The target is a DUF4097 domain-containing protein from Formimonas warabiya.

Target sequence: MIVFLMDKRSGGEVIPEETVSGSIVTEPFSAIEMQNDVADINILYGNEYSVGYTTYEHPICTIKEGKLVIANTVEGGFVADVGKILSDIHITITVPQDVILDSIVIDSKIGKIKVDSMNAQQITVNGEMGLIHMPNIICTGLNVENKAGDVVVSGVVDGNIDIWLQTGNISLNLPKSQEKYIATLGSGLGNVILNDKSVSVVKRQGDGPYQMIAQVNIGDVVIKMD

Starting nanobody, numbered sequentially along the chain: QVQLQESGGGLVQPGGSLRLSCAASGDTSNFRSLGWYRQSPGKQRELVATIFSDGSTEHVYSVKGRFTISRENAKNAWYLQMNSLKPEDTGVYYCHANSRREPFSWGQGTQVTVSS

Here is the predicted structure of the unmutated complex.
Amino acid sequence: MIVFLMDKRSGGEVIPEETVSGSIVTEPFSAIEMQNDVADINILYGNEYSVGYTTYEHPICTIKEGKLVIANTVEGGFVADVGKILSDIHITITVPQDVILDSIVIDSKIGKIKVDSMNAQQITVNGEMGLIHMPNIICTGLNVENKAGDVVVSGVVDGNIDIWLQTGNISLNLPKSQEKYIATLGSGLGNVILNDKSVSVVKRQGDGPYQMIAQVNIGDVVIKMD
Amino acid sequence: QVQLQESGGGLVQPGGSLRLSCAASGDTSNFRSLGWYRQSPGKQRELVATIFSDGSTEHVYSVKGRFTISRENAKNAWYLQMNSLKPEDTGVYYCHANSRREPFSWGQGTQVTVSS
Repeated sequence: MIVFLMDKRSGGEVIPEETVSGSIVTEPFSAIEMQNDVADINILYGNEYSVGYTTYEHPICTIKEGKLVIANTVEGGFVADVGKILSDIHITITVPQDVILDSIVIDSKIGKIKVDSMNAQQITVNGEMGLIHMPNIICTGLNVENKAGDVVVSGVVDGNIDIWLQTGNISLNLPKSQEKYIATLGSGLGNVILNDKSVSVVKRQGDGPYQMIAQVNIGDVVIKMD
Repeated sequence: QVQLQESGGGLVQPGGSLRLSCAASGDTSNFRSLGWYRQSPGKQRELVATIFSDGSTEHVYSVKGRFTISRENAKNAWYLQMNSLKPEDTGVYYCHANSRREPFSWGQGTQVTVSS
């Protein structure tokens, strides 16, 4: 799978042979903003505010007015052989257990994104290639766009949901949330499964105060919210 | 409800070119994606190319370098320029539009035949 993404080179054959690592205990922050070319991203609770990484180049990490801003860029292109070392390329952000973030904003080209059990007001992810997995989250707004790779979310969302995916499956498991939403669900080539029942395109179904929009061009939309 | 109309299909020799057009009669100003799909005889419908709301495009690997999707500014129309056509490009081409309020509108299809 990664081979197809690595076929598009610009400027020649660039294969990073080395990685760099770092670990930083940071000042407190209440918001995260990431720009990521290539790395798996993990955001989770732990003992302190920290950023750890193993990447091809040192990411630029700054905190300004309570916002952690990370830029992980790799100049040049990738070839297929680079993809075989992806399991070690990552950025991990840790936040103390009782913190509620104001926002998580991730713009990512290549890599898995895991937002693990986080409590945040707004979560926004713009991905291109990779799984987006948000198990057991609590938030009041969720916006996800991804080109290729599944979007898998579970937890509680007390606000609008807007998920769009070009290729892959959208899976939302939001128990006892049926009454929260007016749902618009669709698949171009694939199935829409709502509460274990196959349905056609769903346009503004329900009476809730929030919008749920989940749409995929190629793949399935699976929503369980009863 | 958005209605979509394809045009520009036809019979062409291998190596030739065609330009497909999709005209929309409803509001596509808030589109999420606009695109082209095709269905070859005996096969399932497949994606060919997509334009996203930010102006970026994606093309399926088999048509990269030969086909170009485009949209005219301020028009409810988008196009598929098809160059270096091969017999395997033969099929019915469908345009589609997706928006938050009106998911997955389809045109009726236009036939493209690449044959000596």

All structures and outcomes here come from a prediction model, and real binding may differ.

The first candidate makes the substitution N98H in the binder's CDR3, where Asn98 only grazes the target's Trp164, Gln215 and Asn217. Predicted binding is weaker, and the model cannot place the binder with confidence. Although asparagine makes little contact, there may be too little room here for a ring. The starting design remains the current lead.

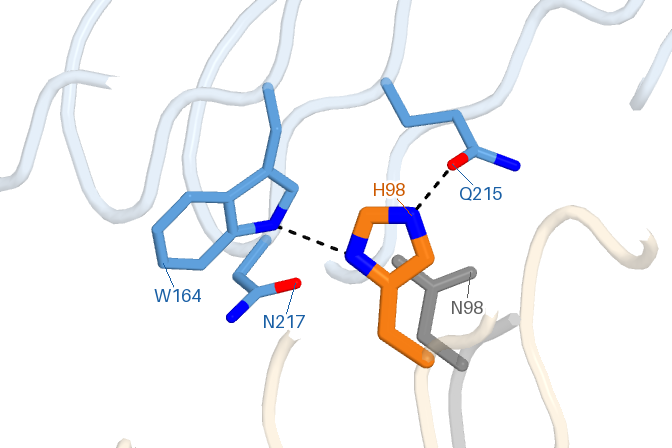
N98H is shown near the target's Trp164, Gln215 and Asn217, with the old side chain gray, the new one orange and target residues blue. Here and below, any dashes link polar atoms that lie close in one sampled model; some don't hold up in repeat predictions, and the text doesn't count them.

The next candidate combines N98E, R100Y and R101F in CDR3. Beside the lightly engaged Asn98, Arg100 forms a salt bridge with the target's Asp162 and rests against Ile213. Arg101 hydrogen-bonds through its backbone to the target's Arg204, which also brings like charges together. The set is expected to hurt, and no reliable pose emerges. Losing the salt bridge is a plausible cause, though the three effects cannot be separated.

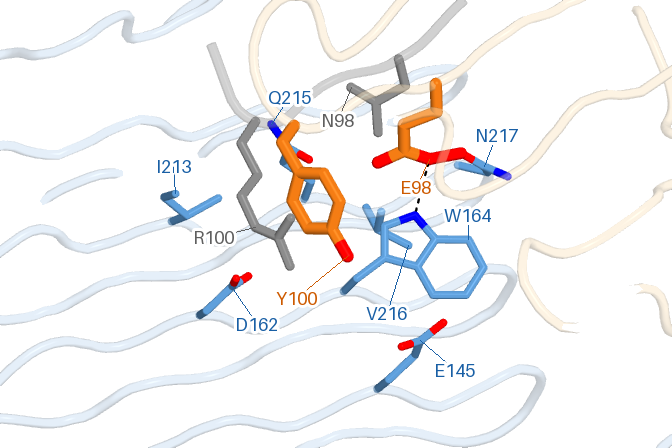
R100Y and N98E are shown with target residues including Asp162, Trp164, Ile213 and Gln215.

F31I, R101F and F104E follow. The binder's Phe31, in CDR1, has no consistent target contact, Arg101 lies by the target's Arg204, and Phe104 in CDR3 covers the target's Gly186, Ser187, Gly188, Val216 and Asn217. The calculation disfavors this candidate and leaves its position uncertain. A carboxylate may be costly to bury against that uncharged patch, but the other substitutions could also contribute.

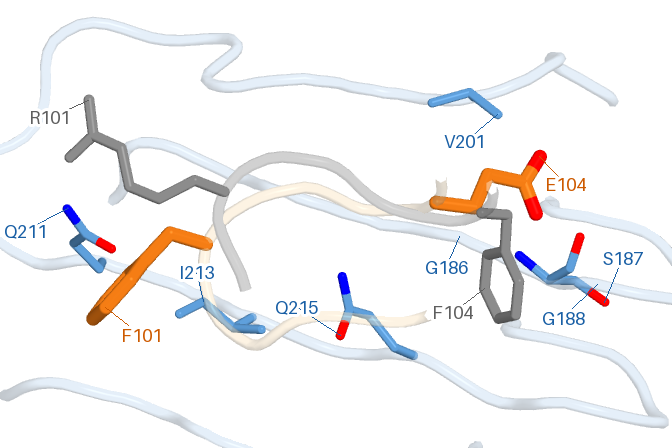
F104E and R101F are shown with target residues including Gly186, Ser187, Gly188 and Ile213.

In CDR2, F52D replaces a ring that lies against the target's Lys147, Trp164 and Gln166. Predicted binding is stronger, and this becomes the current lead. Asp52 itself only brushes Trp164 and Gln166, with no salt bridge to Lys147. The new contacts are elsewhere in the binder: Ser33 settles against the target's Trp164, Tyr37 hydrogen-bonds to the backbone of Asn217, and the Arg100 backbone bonds to Gln215. The smaller side chain probably lets the binder sit a little differently.

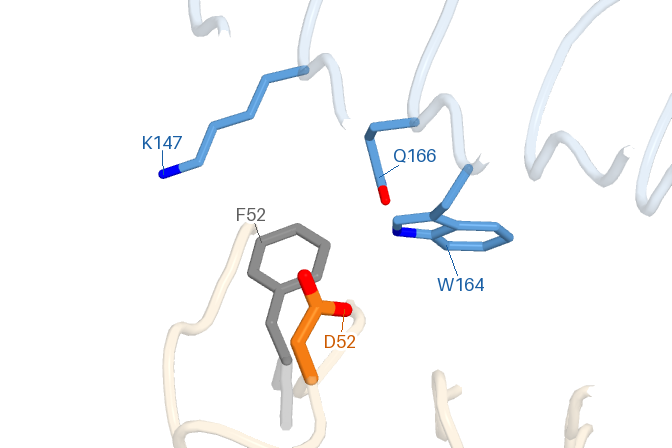
F52D is shown with the target's Lys147, Trp164 and Gln166.

N98S and F104S then shrink two CDR3 side chains. In the current lead, Asn98 hydrogen-bonds to the target's Gln215, and Phe104 spans Trp164, Gly186 to Gly188, Val216 and Asn217. The pair is computed to be strongly unfavorable. Ser98 makes only faint contact with Trp164 and Gln215, and Ser104 with Val201. The binder's Pro103 gains packing on Gln215, but Tyr37 loses its bond to Asn217 and Arg101 leaves Arg204. With Phe52 already gone, removing another ring may leave too little packing.

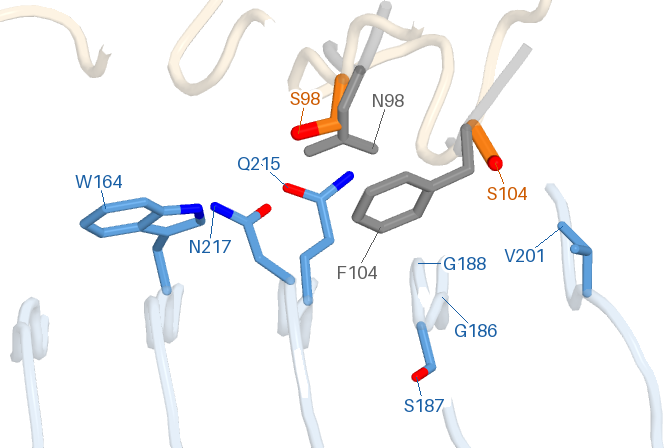
F104S and N98S are shown with target residues including Trp164, Gly188, Val201 and Gln215.

Another candidate makes N98S alone, replacing the binder amide that bonds to the target's Gln215. Predicted binding is weaker than for the current lead. Ser98 just reaches Trp164 and Gln215 and seems too short to keep the hydrogen bond in this pose. The loss is smaller than with both serines, so F104S also carries a cost when position 52 is aspartate.

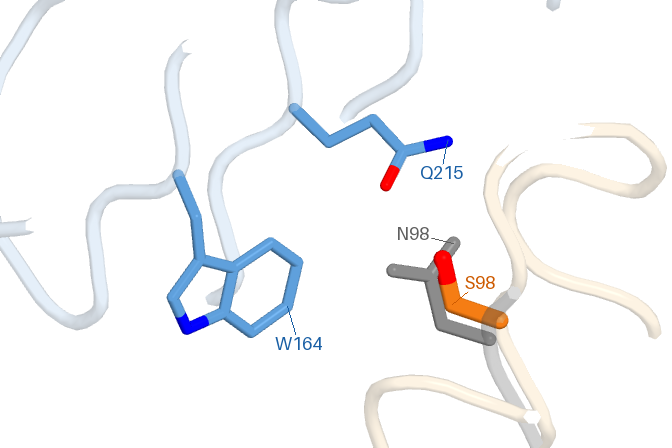
N98S is shown with the target's Trp164 and Gln215.

S33R and R100I alter CDR1 and CDR3 together. Ser33 sits against the target's Trp164 and hydrogen-bonds to Asn217, while Arg100 pairs with Asp162, touches Ile213 and bonds through its backbone to Gln215. This is expected to hurt badly, and the model finds no dependable placement. Arginine may be too large for the serine's place, and isoleucine cannot form a salt bridge. Either could account for the result.

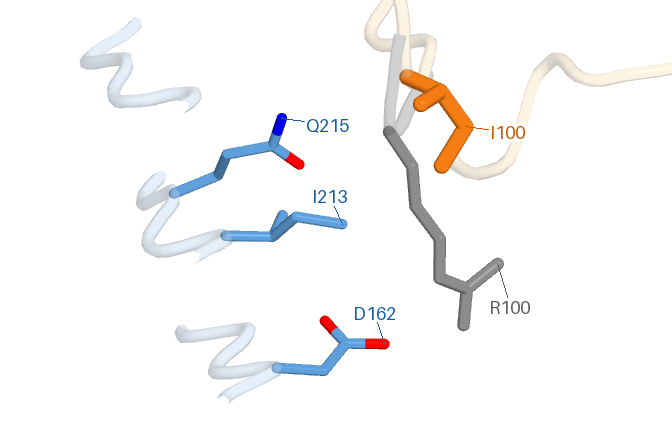
R100I, with the variant laid onto the earlier design's pose, is shown with the target's Asp162, Ile213 and Gln215.

S33D comes next, with R101F and F104S. These replace the binder's serine beside the target's Trp164 and Asn217, its arginine near Arg204, and its ring over Gly186 to Gly188. Predicted binding is much weaker, with no trustworthy pose. F104S has already looked costly in this lead, and a charge pressed against the target's tryptophan could add to the penalty.

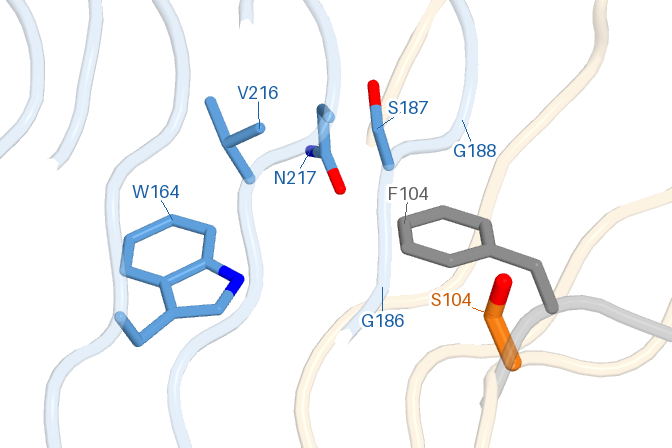
F104S is shown with the target's Trp164, Gly186, Ser187, Gly188, Val216 and Asn217.

A further candidate carries S33G, E102G and P103L. Ser33 contacts the target's Trp164 and Asn217. In CDR3, Glu102 forms salt bridges with the target's Lys203 and Arg204, and Pro103 nestles against Thr184, Val201 and Lys203. The calculation strongly disfavors the combination and cannot settle on a pose. Adding glycines and removing a proline probably loosens the loops, and the charge pairing is lost too, so no single cause stands out.

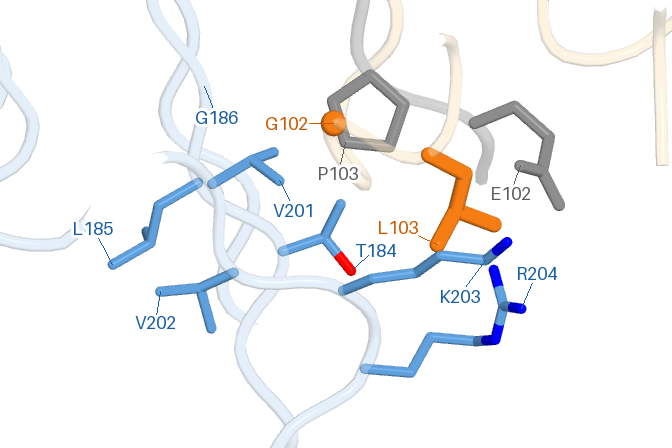
P103L and E102G, with the variant laid onto the earlier design's pose, are shown with target residues including Thr184, Val201, Lys203 and Arg204.

D52F restores the CDR2 ring, this time alongside N98S and F104S. In the current lead, Asp52 skims the target's Trp164 and Gln166, Asn98 bonds to Gln215, and Phe104 covers the patch around Gly188. Predicted binding is much stronger, and all three substitutions pass into the new lead. Phe52 again lies against Lys147, Trp164 and Gln166. Ser98 now hydrogen-bonds to Trp164 and Asn217, while Ser104 only grazes Gly188 and Gln215.

Elsewhere, the binder's Asp54 gains a salt bridge and Ser56 a hydrogen bond, both with the target's Lys147, and Tyr37 trades its bond to Asn217 for packing on Ile218. The binder's Arg32 loses its bond to Gln215, and Arg100 leaves Ile213. The same serines fare poorly with Asp52, so their value depends on position 52. A likely reading is that the ring anchors CDR2 while the slimmer CDR3 allows a better fit around Trp164.

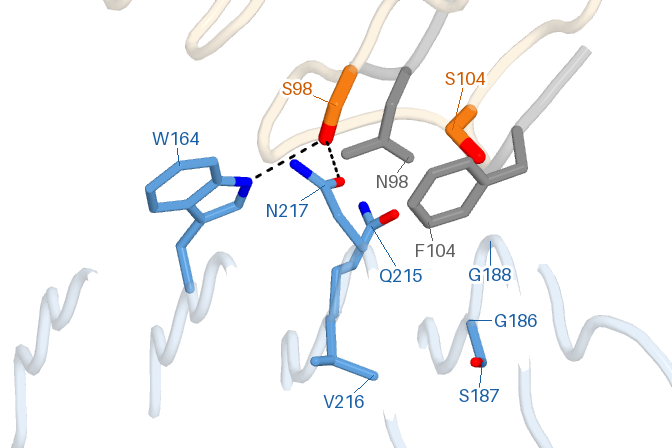
F104S and N98S are shown with target residues including Trp164, Gly188, Gln215 and Asn217.

S98P replaces the binder serine that now bonds to the target's Trp164 and Asn217. It is computed to be highly unfavorable, and the binder's placement becomes uncertain. Proline has neither a hydroxyl nor a backbone NH, and it may also distort the base of CDR3.

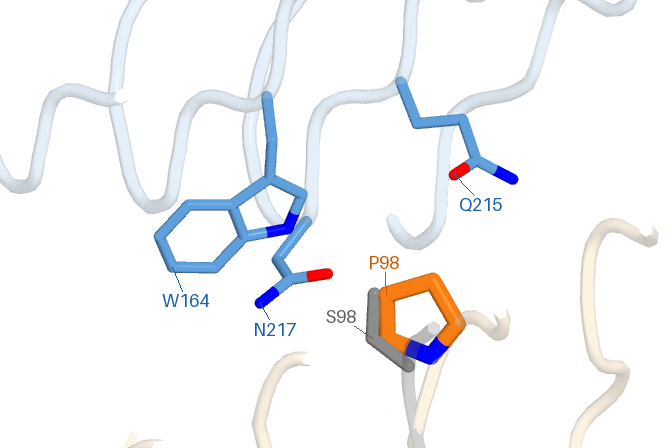
S98P is shown with the target's Trp164, Gln215 and Asn217.

S99H and R101F change neighboring parts of CDR3. Ser99 bonds through its backbone to the target's Gln215, and Arg101 has only slight contact with Thr184 and Gln215. The pair is expected to help, and both substitutions join the current lead. His99 keeps the backbone bond and Phe101 packs against the target's Ile213, although the binder's Arg100 loses its backbone bond to Gln215. A ring on a hydrophobic side chain is a plausible gain. However, neither substitution is tested alone, and R101F also appears in earlier, disfavored combinations.

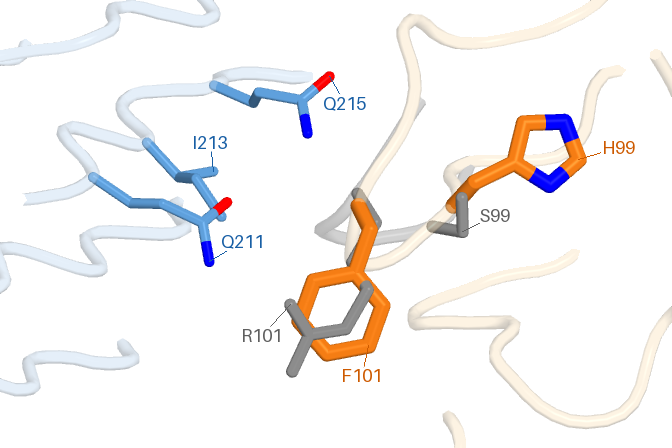
R101F and S99H are shown with the target's Gln211, Ile213 and Gln215.

T50V, F101I and E102K are tried together. Thr50 in CDR2 hydrogen-bonds to the target's Gln166, Phe101 rests on Ile213, and Glu102 pairs with Lys203 while its backbone bonds to Gln215. Predicted binding falls sharply. Ile101 still contacts Ile213 and Lys102 keeps the backbone bond, but the salt bridge is gone and Val50 hardly reaches Gln166. The lost hydroxyl and the positive charge near the target's Lys203 are the likeliest causes.

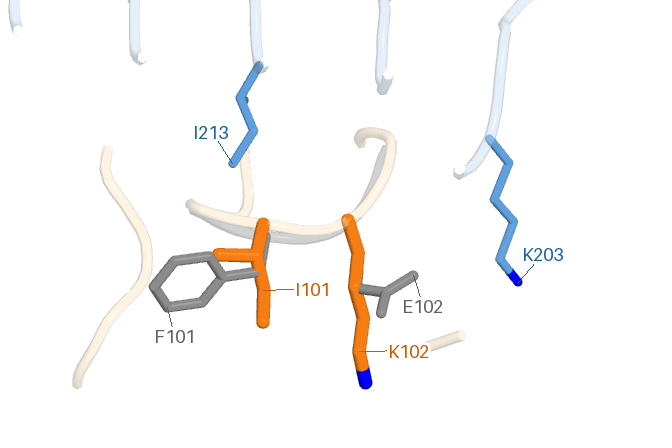
E102K and F101I are shown with the target's Lys203 and Ile213.

Another set comprises F52L, S56E and S98W. The binder's Phe52 lies on the target's Lys147, Trp164 and Gln166, Ser56 bonds to Lys147, and Ser98 bonds to Trp164 and Asn217. This candidate is heavily disfavored by the calculation, and its pose is unresolved. Tryptophan probably crowds position 98, as histidine seems to, though the CDR2 substitutions may share the blame.

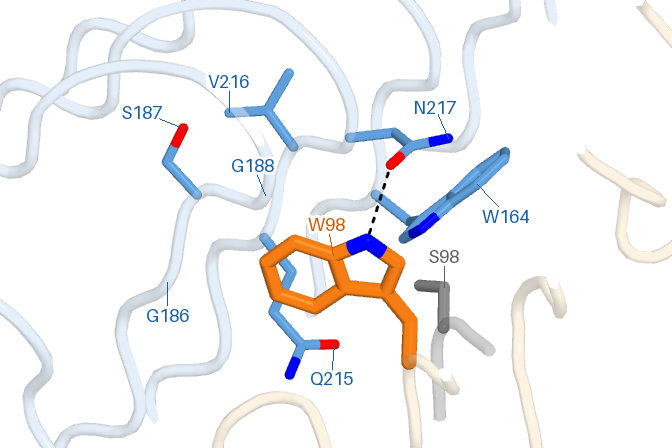
S98W is shown with target residues including Trp164, Gln215 and Asn217.

R100Y on its own replaces the CDR3 arginine that pairs with the target's Asp162. It is expected to hurt considerably. Tyr100 only brushes the target's Glu145, and the binder's Ser56 loses its bond to Lys147. This single substitution suggests that the positive charge matters, in keeping with both earlier candidates that remove it.

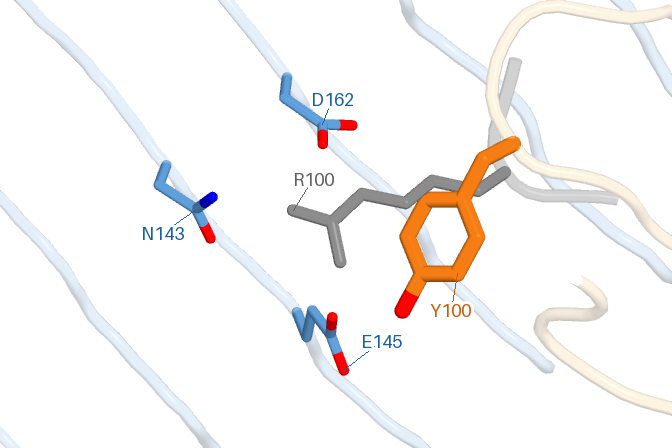
R100Y is shown with the target's Asn143, Glu145 and Asp162.

The best design overall carries N98S, S99H, R101F and F104S, with the original Phe52 restored. Its predicted binding is much stronger than that of the starting nanobody, and its interface is modelled with confidence.

Final sequence: QVQLQESGGGLVQPGGSLRLSCAASGDTSNFRSLGWYRQSPGKQRELVATIFSDGSTEHVYSVKGRFTISRENAKNAWYLQMNSLKPEDTGVYYCHASHRFEPSSWGQGTQVTVSS

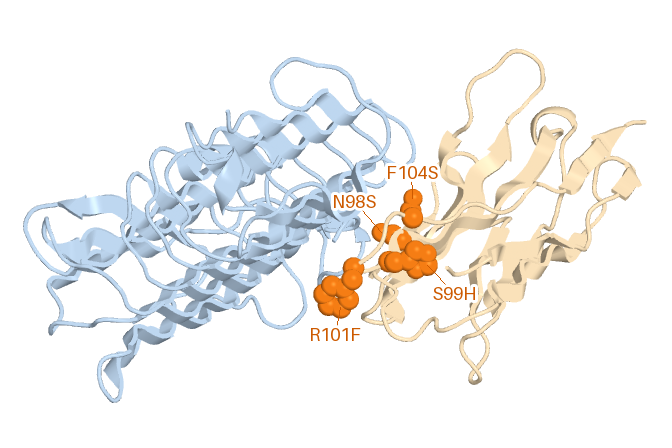
The whole final complex is shown with the target pale blue, the binder pale orange and the side chains that differ from the start as orange spheres.

Against this target, the predictions favor close packing around its Trp164, flanked by complementary charges. In the binder, that means an aromatic ring at 52 and small polar side chains at 33 and 98 that can bond to the target's Asn217. Serines at 98 and 104 are favored as a pair with Phe52 and disfavored with Asp52, so these positions are best judged together.

The binder's Arg100 and Arg32 meet the target's acidic Asp162, with Arg32 also reaching Glu145, while the binder's Asp54 and Glu102 pair with Lys147 and Lys203. Of these, only Arg100 is tested alone. The favored CDR3 also keeps backbone bonds from 99 and 102 to the target's Gln215, a hydrophobic side chain at 101 on Ile213, and Pro103 against Thr184 and Val201. The binder's Thr50 and Glu58 bond to the target's Gln166. Framework residues Tyr37, Arg45, Leu47 and Trp106, never varied here, together cover the target's Leu189 and Ile218.

The predictions argue most directly against removing the binder's Arg100 or placing histidine or proline at 98. On the weaker evidence of combined substitutions, they also disfavor tryptophan at 98, a charged residue at 33, and the loss of the hydroxyl at 50, the acid at 102 or the proline at 103.